Mutating a nanobody against a DUF6841 domain protein

The starting design was a nanobody of 114 residues, seated against a helix and the neighboring strands of a DUF6841 domain-containing protein from Sphaerotilaceae. All structures and effects described here came from computational prediction, not measurement, and may not reflect real binding.

Target sequence: MSLQEVQHFFERYEAAFNALDGDAVADLWHSPSGIAHDHDGVGAVTWWADEAPMRANHLALCDIYRKAGFHRTVGRLVDHHDLGLNQSTALMDWTIERQDGSTLQRFHTHYHLMRGAAGPKVLMCAAYEENIAEMKNHAAE

Starting nanobody: QVQLQESGGGLVQAGGSLRLSCAASGSFFSGATMGWYRQAPGKQREFVAISQDGETEYAGSVKGRFTISRDNAKNTVYLQMNSLEPEDTAVYYCNVRIVFLGYWGQGTQVTVSA

Predicted structure:
Amino acid sequence: MSLQEVQHFFERYEAAFNALDGDAVADLWHSPSGIAHDHDGVGAVTWWADEAPMRANHLALCDIYRKAGFHRTVGRLVDHHDLGLNQSTALMDWTIERQDGSTLQRFHTHYHLMRGAAGPKVLMCAAYEENIAEMKNHAAE
Amino acid sequence: QVQLQESGGGLVQAGGSLRLSCAASGSFFSGATMGWYRQAPGKQREFVAISQDGETEYAGSVKGRFTISRDNAKNTVYLQMNSLEPEDTAVYYCNVRIVFLGYWGQGTQVTVSA
């Protein structure tokens, strides 16, 4: 997928999160799809074989952010790789702000995008902690 | 916003049983990945059991002795631990994953005496 298509996809993804619309976010994910996790040094995989559990998870995520004081998010495309006509990988830098402008959360997420009959969707992403700080520290060396 | 509270730990003799509970907040609990991990002193936290979408998986060392189950109406995951051995001694941690978010409980101590 081209850079412009990947950018447009994440504009839609950002807009869905900014509305805290869990159904709109879930519509941008494949069924099946999943997440590779690396939290506190513990690796795990979440795999949704079916659409309903995947959708329920995105609804729960948006409810958590609503209750946590989510005001808005801004995504920046850090890197992408075209994998033929219908696939790309993308690294996103997300910043979530509270109403007072303070940071609620900042993180990187790596995505595998795949275009199907309904357009581009997330097939898999990698969720991990603190890698932005580690990347910046190593880049300064 | 998601809070996890483990309970049911304690001291038990080898061959005994314990049931751990973890109550979680959240109306979308049935879609979450929930599991149990454990950490013995001086060791890394290790996988014990996981429940997702009606599927279960166990560490080889506990398979056949431990059973994970869920009560979605109570937002609670359980670990039934049978035929306990001294090597099962550890702090047991509940884990919940919702999309890219992950949550840990504070842990509950399980001590198995010979």
């Amino acid at each position: 997928m081209s850079l412009q298509e990947v950018q447009h996809f994440f504009e839609r993804y950002e807009a869905a999160f900014n509305a805290l619309d869990g159904d709109a976010v879930a519509d941008l994910w494949h069924s099946p799809s999943g997440i590779a996790h690396d939290h506190d040094g513990v690796g795990a995989v979440t795999w949704w074989a079916d659409e309903a559990p995947m959708r329920a998870n995105h609804l729960a995520l948006c409810d958590i952010y609503r209750k946590a004081g989510f005001h808005r998010t801004v995504g920046r495309l850090v890197d992408h790789h075209d994998l033929g006509l219908n696939q790309s990988t993308a690294l996103m830098d997300w910043t979530i702000e509270r109403q007072d402008g303070s940071t609620l959360q900042r993180f990187h997420t790596h995505y595998h995008l795949m275009r199907g009959a309904a357009g581009p969707k997330v097939l898999m992403c990698a969720a991990y902690e603190e890698n932005i700080a580690e990347m910046k520290n190593h880049a300064a060396e | 916003q998601v809070q996890l509270q483990e309970s049911g730990g304690g001291l038990v003799q080898a061959g005994g049983s314990l049931r751990l509970s973890c109550a979680a907040s959240g109306s979308f609990f049935s879609g979450a990945t929930m599991g149990w991990y454990r950490q013995a002193p001086g060791k890394q936290r290790e996988f014990v059991a996981i429940s997702q979408d009606g599927e279960t998986e166990y560490a080889g060392s506990v398979k056949g002795r431990f059973t994970i189950s869920r009560d979605n109406a109570k937002n609670t995951v359980y670990l039934q631990m049978n035929s306990l051995e001294p090597e099962d001694t550890a702090v047991y941690y509940c884990n919940v994953r919702i999309v890219f978010l992950g949550y840990w409980g504070q842990g509950t101590q399980v001590t198995v005496s010979a």

Residues are numbered sequentially along each chain, not by an antibody scheme. In the nanobody's CDR3 loop, Ile98, Val99, Phe100 and Leu101 all met the target's helical Leu61, while Arg97 lay against the target's His37 on a strand. The backbones of Val99 and of Gly31, in CDR1, hydrogen-bonded to the target's Asn57. From CDR2, Gln52 bonded to the backbone of the target's Trp47 and Asp53 touched its Pro53. Framework residues Tyr37 and Trp104 flanked the target's Val42.

Every mutation below was in the nanobody, and each design was compared with its parent, the best design up to that point.

For Tyr103 to Phe, in CDR3, the predicted outcome was essentially no change in affinity. Tyrosine had only grazed the target's Ile64. Phenylalanine, which lacks the hydroxyl, settled against it, but the nanobody's Phe28 lost contact with the target's Ala60. One small nonpolar contact may have offset the other, and the parent was kept.

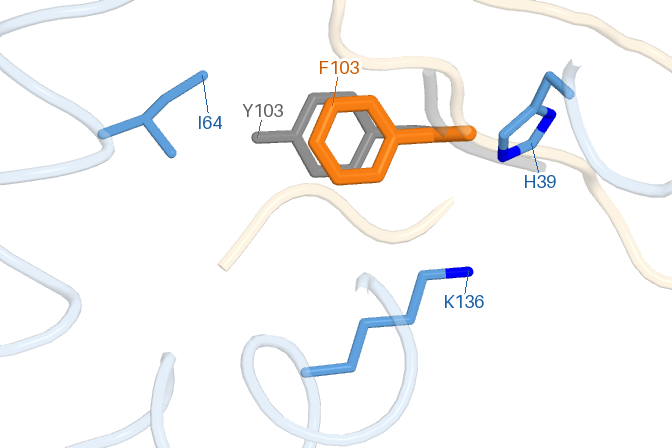
Tyr103 to Phe near the target's His39, Ile64 and Lys136, with the old side chain gray, the new one orange and target residues blue. Dashes in these pictures mark polar contacts in a single prediction; only those that persist from model to model count as bonds in the text.

Another design changed Arg97 to Ile, and the computed verdict was neutral for binding. Isoleucine rested on the target's His37 as arginine had, suggesting that this contact did not need a positive charge. New hydrogen bonds, from the nanobody's Gln1 to the target's Glu141 backbone and from the Gly31 backbone to the target's Trp48, brought no net benefit. The parent stayed.

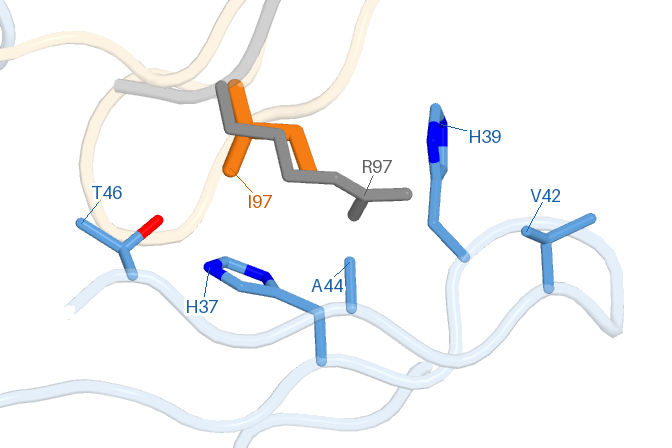
Arg97 to Ile beside the target's His37, His39, Val42, Ala44 and Thr46.

When Gly31 to Asn was modeled, the complex was stabilized. Glycine had offered only its backbone bond to the target's Asn57. Asparagine kept that bond and added a side-chain contact with the target's Ala56. Covering a little more helix may have outweighed the loss of Val99's backbone bond to Asn57, and this design became the parent.

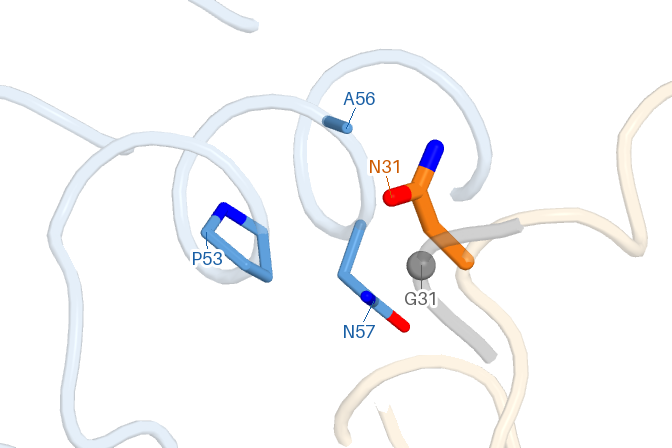
Gly31 to Asn with the target's Pro53, Ala56 and Asn57.

Leu101 to Asn brought a predicted loss of affinity. Leucine had covered the target's Leu61 and Ile64, whereas asparagine left both and hydrogen-bonded to the target's Gln105. Although the nanobody's Val2 and Tyr103 gained contact with Ile64, a polar bond, for which water competes, was probably poor payment for the lost hydrophobic cover. Leu101 was retained.

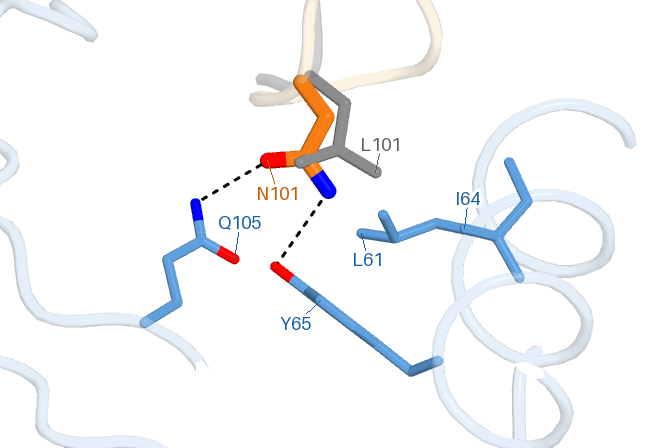
Leu101 to Asn among the target's Leu61, Ile64, Tyr65 and Gln105.

The variant carrying Arg97 to Asn was predicted to be destabilizing for binding. Asparagine still reached the target's His37, and the nanobody's Thr33 and Tyr37 gained hydrogen bonds to the target's Thr46 and Gly43 backbone, while Phe28 left the target's Ala60. These contacts did not clearly explain the loss. Since isoleucine had been tolerated, asparagine perhaps offered too little nonpolar surface. The parent was unchanged.

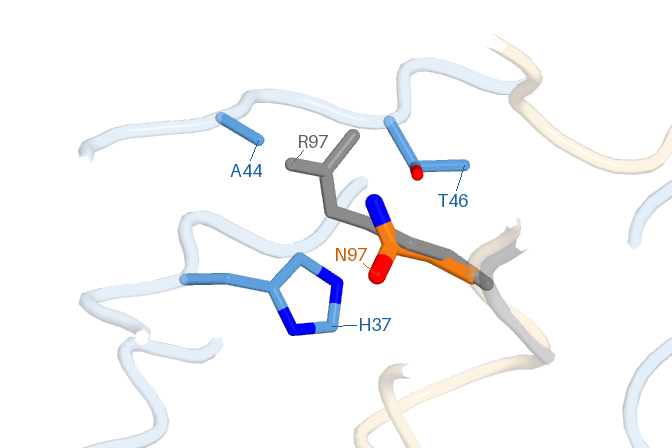
Arg97 to Asn next to the target's His37, Ala44 and Thr46.

When Asn31 to Gly, Thr33 to Asp and Phe100 to His were modeled together, the complex became more stable. The restored glycine gave up the target's Ala56 but kept its backbone bond to Asn57. Also in CDR1, Thr33 had only brushed the target's Thr46, while Asp33 hydrogen-bonded to the target's Trp48, whose indole NH is a natural partner for a carboxylate. His100 preserved phenylalanine's contacts with the target's Leu61, Tyr65 and Phe107 and added a hydrogen bond to Tyr65, as a flat ring with polar atoms can.

Elsewhere, the nanobody's Arg97 bonded to the target's Thr46 and Val99 regained its bond to Asn57, though Gln52 lost its bond to Trp47. No single mutation could be credited, and all three were carried forward.

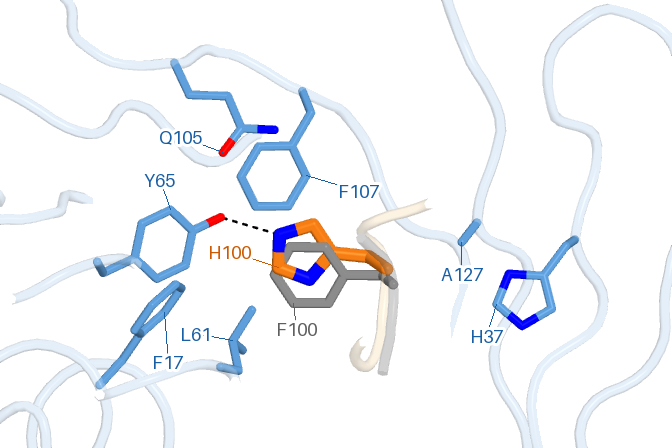
Phe100 to His with the target's His37, Leu61, Tyr65, Gln105 and Phe107.

For Ile98 to Arg, the prediction was a large loss of affinity. Isoleucine had nestled against Ala60, Leu61 and Ile64 on the target's helix. With arginine, the nanobody could not be placed reliably, so there were no new contacts to interpret. A long, charged side chain plausibly suited this nonpolar patch badly, and the parent was kept.

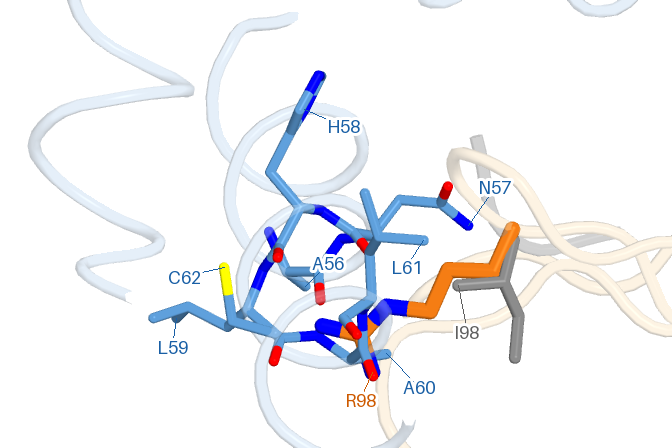
Ile98 to Arg, with the variant laid onto the parent's pose, near the target's Asn57, Ala60 and Leu61.

A design combining Glu55 to Arg, Arg97 to Tyr and Tyr103 to Leu was computed to be destabilizing. Glu55, in CDR2, had sat near the like charge of the target's Asp50, but arginine formed no lasting contact in its place. Tyr97 spread over the target's His37, His39 and Ala44, keeping the backbone bond to Asn57 that Arg97 made in this parent but losing the bond to Thr46. Leu103, like tyrosine before it, only skimmed the target. The contacts did not reveal which mutation was responsible, and the set was dropped.

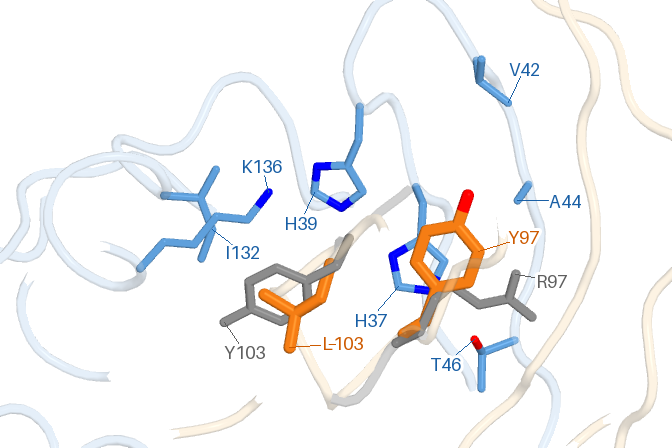
Arg97 to Tyr and Tyr103 to Leu with the target's His37, His39, Ala44, Thr46 and Lys136.

Modeling Val99 to Asn destabilized the complex. Valine had fitted among the target's Ile35, Asn57, His58 and Leu61. Asparagine kept Ile35, Leu61 and the backbone bond to Asn57, and hydrogen-bonded to His58, but fitted less fully, while the nanobody's Arg97 lost its bond to the target's Thr46. Stripping water from an amide in this partly hydrophobic pocket probably cost more than the new bond returned. Valine stayed.

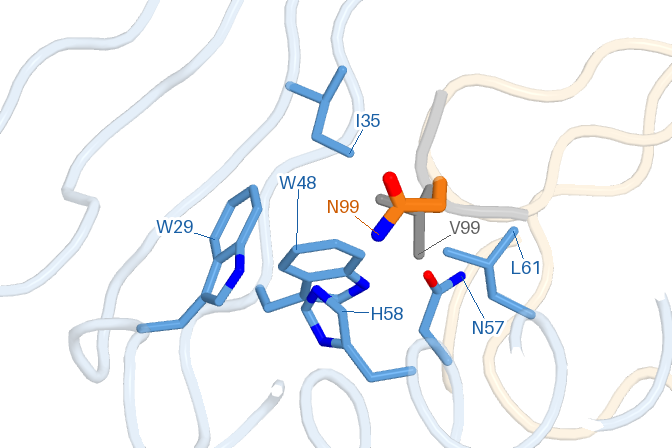
Val99 to Asn among the target's Trp29, Ile35, Trp48, Asn57, His58 and Leu61.

For Arg97 to Tyr alone, the predicted outcome was a gain of affinity. Tyrosine gave up arginine's bond to the target's Thr46, but kept the His37 contact and the backbone bond to Asn57, and reached Ala44. The nanobody's Asp33 also gained a bond to Asn57, and Gln52 recovered its bond to the Trp47 backbone. A broad ring may have covered the strands better than arginine, isoleucine or asparagine could. This design became the parent, and it implied that the earlier triple had suffered from its mutations at 55 or 103, or from the combination.

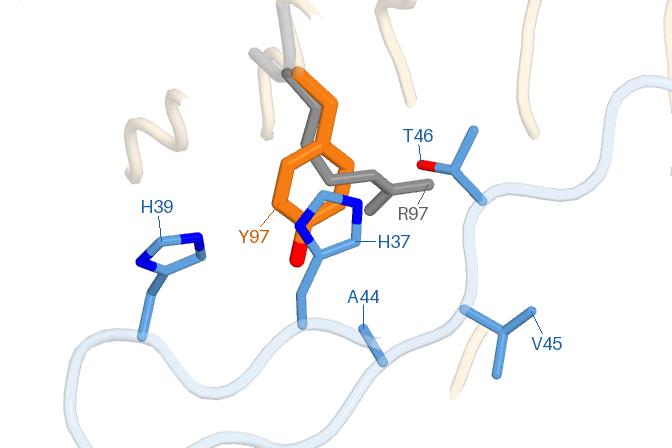
Arg97 to Tyr beside the target's His37, His39, Ala44 and Thr46.

The CDR1 variant with Ser27 to Asn, Gly31 to Asn and Ala32 to Pro was predicted to destabilize binding. The nanobody shifted on the target. Ser27 had touched the target's Lys67, whereas Asn27 only grazed Ala60 and Asp63. Position 31 lost its bond to the target's Asn57, Pro32 lost alanine's faint contacts, and Asp33 lost its bonds to both Trp48 and Asn57. Proline restricts the backbone and may have reshaped the loop, but it was not tested alone. The parent was retained.

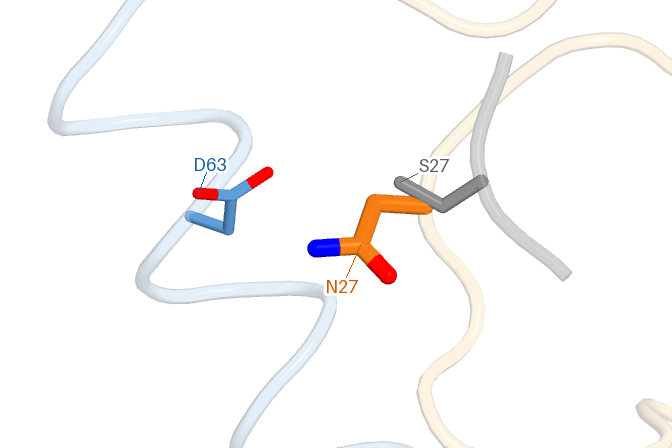
Ser27 to Asn near the target's Asp63, with the parent laid onto the new pose.

When Gly31 to Lys, Asp33 to Leu and Val99 to Met were modeled together, the complex was strongly destabilized. Lys31 kept the backbone bond to the target's Asn57 and touched Ala56. Leu33 lay against the target's Thr46 but could not replace aspartate's bonds to Trp48 and Asn57. Met99 extended valine's contacts to the target's Trp29 and Trp48, yet lost the backbone bond to Asn57, as did Tyr97. Extra nonpolar contact apparently could not make up for a dismantled hydrogen-bond network. Blame could not be divided among the three, and none was kept.

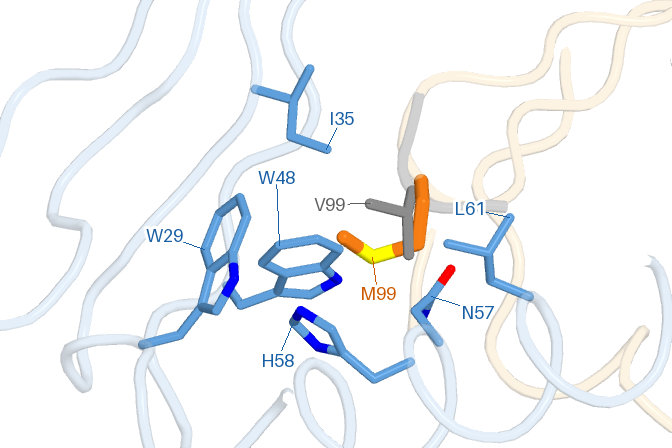
Val99 to Met among the target's Trp29, Ile35, Trp48, Asn57, His58 and Leu61.

Gly31 to Met gave a predicted loss of affinity. Methionine kept the backbone bond to the target's Asn57 and added contacts with Pro53 and Ala56. However, the nanobody's Asp33 lost both hydrogen bonds, and its Asp53 came near the like charge of the target's Asp50. Asparagine had helped here before Asp33 was present, so the value of a side chain at 31 may have depended on its size and its neighbors. Glycine stayed.

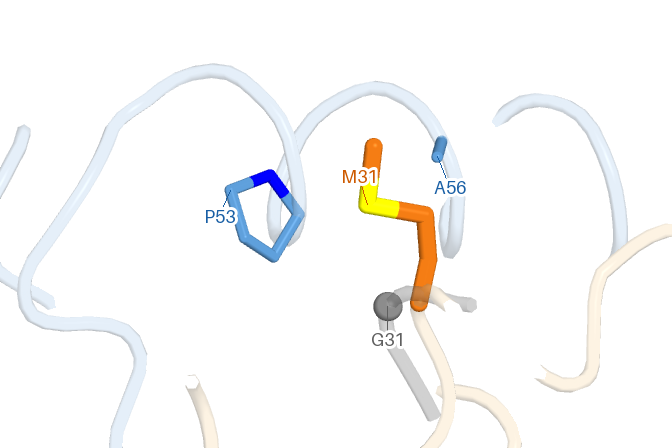
Gly31 to Met near the target's Pro53 and Ala56, with the parent laid onto the new pose.

The next variant changed Asp53 to Val, and the computed verdict was stabilizing for binding. Both side chains touched the target's Pro53 and Ala56, so the contacts alone did not explain the gain. Neither partner offers a side-chain hydrogen bond to a carboxylate, and valine probably matched them better while removing a negative charge from the vicinity of the target's Asp50. This design became the parent.

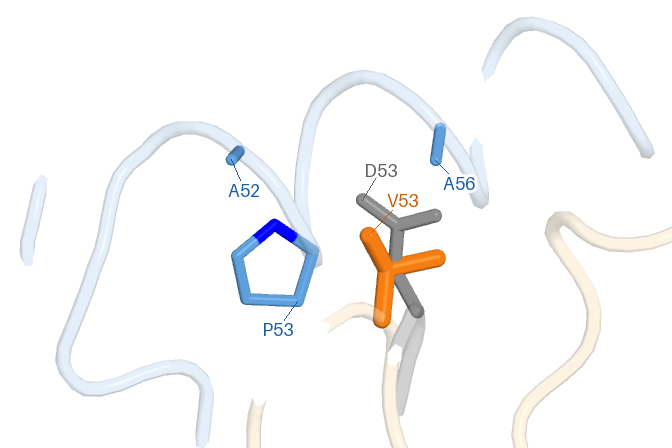
Asp53 to Val with the target's Ala52, Pro53 and Ala56.

When Ile98 to Asn was modeled, the complex was greatly destabilized. Where isoleucine had covered the target's Ala60, Leu61 and Ile64, asparagine only brushed Leu61. The nanobody shifted, breaking the bonds from its Gly31 to the target's Asn57 and from its Asp33 to Trp48. Together with the arginine result, this suggested that a hydrophobic residue at 98 anchored the whole pose. The parent was kept.

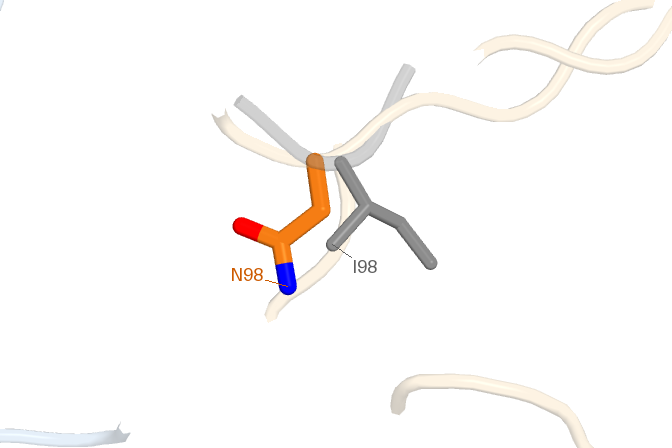
Ile98 to Asn, with the parent laid onto the new pose and no target residue close enough to draw.

For Val99 to Thr, affinity was predicted to fall. Threonine has nearly valine's shape, with a hydroxyl replacing one methyl group. It kept the backbone bond to the target's Asn57 and the contacts with Asn57, His58 and Leu61, but lost Ile35. A new backbone bond from the nanobody's Gly102 to the target's His39 did not compensate. As with asparagine, polarity seemed unwelcome in this pocket, and valine stayed.

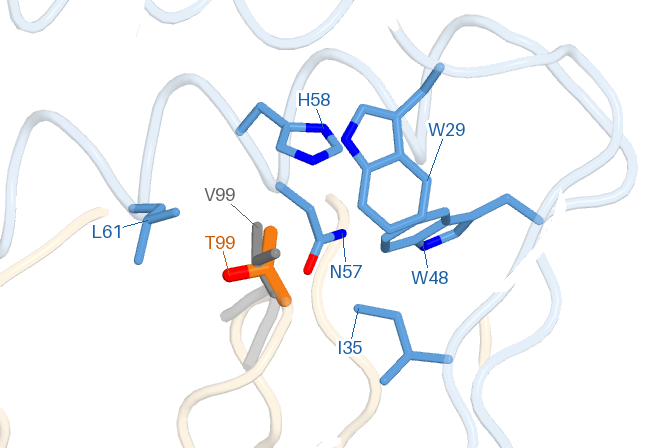
Val99 to Thr among the target's Trp29, Ile35, Trp48, Asn57, His58 and Leu61.

The variant with Gln52 to Trp was computed to be strongly destabilizing. Glutamine had hydrogen-bonded to the backbone of the target's Trp47, while tryptophan leaned on Pro53 instead. The nanobody's Tyr37 left the target's Ala44, though its Arg45 gained a salt bridge with the target's Asp40. An earlier design had improved despite losing the Trp47 bond, so the ring's bulk probably contributed to the damage. The parent was retained.

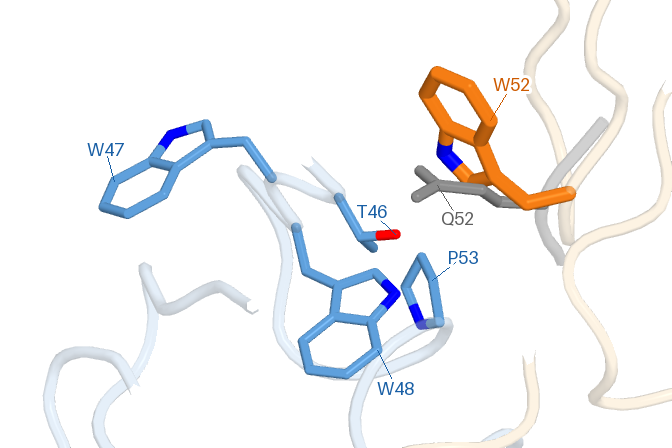
Gln52 to Trp beside the target's Thr46, Trp47, Trp48 and Pro53.

The best design overall was therefore the one completed by Asp53 to Val, which also carried Thr33 to Asp, Arg97 to Tyr and Phe100 to His. Its interface was modeled with confidence, and it was predicted to bind far better than the start.

Final nanobody: QVQLQESGGGLVQAGGSLRLSCAASGSFFSGADMGWYRQAPGKQREFVAISQVGETEYAGSVKGRFTISRDNAKNTVYLQMNSLEPEDTAVYYCNVYIVHLGYWGQGTQVTVSA

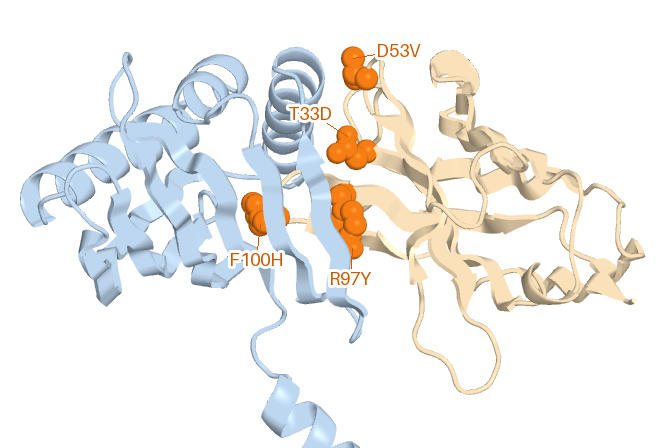
The whole final complex, with the target pale blue, the nanobody pale orange and the side chains that differ from the start as orange spheres.

Against this target, the predictions favored a hydrophobic CDR3 centered on the target's Leu61: isoleucine at 98 for the helix face, valine at 99 for the pocket by Ile35, and leucine at 101. Beside these, they favored tyrosine at 97 over the target's His37 and Ala44, and a small nonpolar residue at 53 against its Pro53 and Ala56. Polar groups were favored where they had partners, with Gln52 at the target's Trp47 backbone, Asp33 at its Trp48 and Asn57, and His100 at its Tyr65, although the last two were only introduced together. The backbones of 31, 97 and 99 also held the target's Asn57.

The predictions argued against polar or charged side chains at 98, polar ones at 99 and 101, tryptophan at 52, and CDR1 mutations that disturbed Asp33. Throughout, they favored side chains that matched the local surface and preserved neighboring bonds over those that merely added contacts.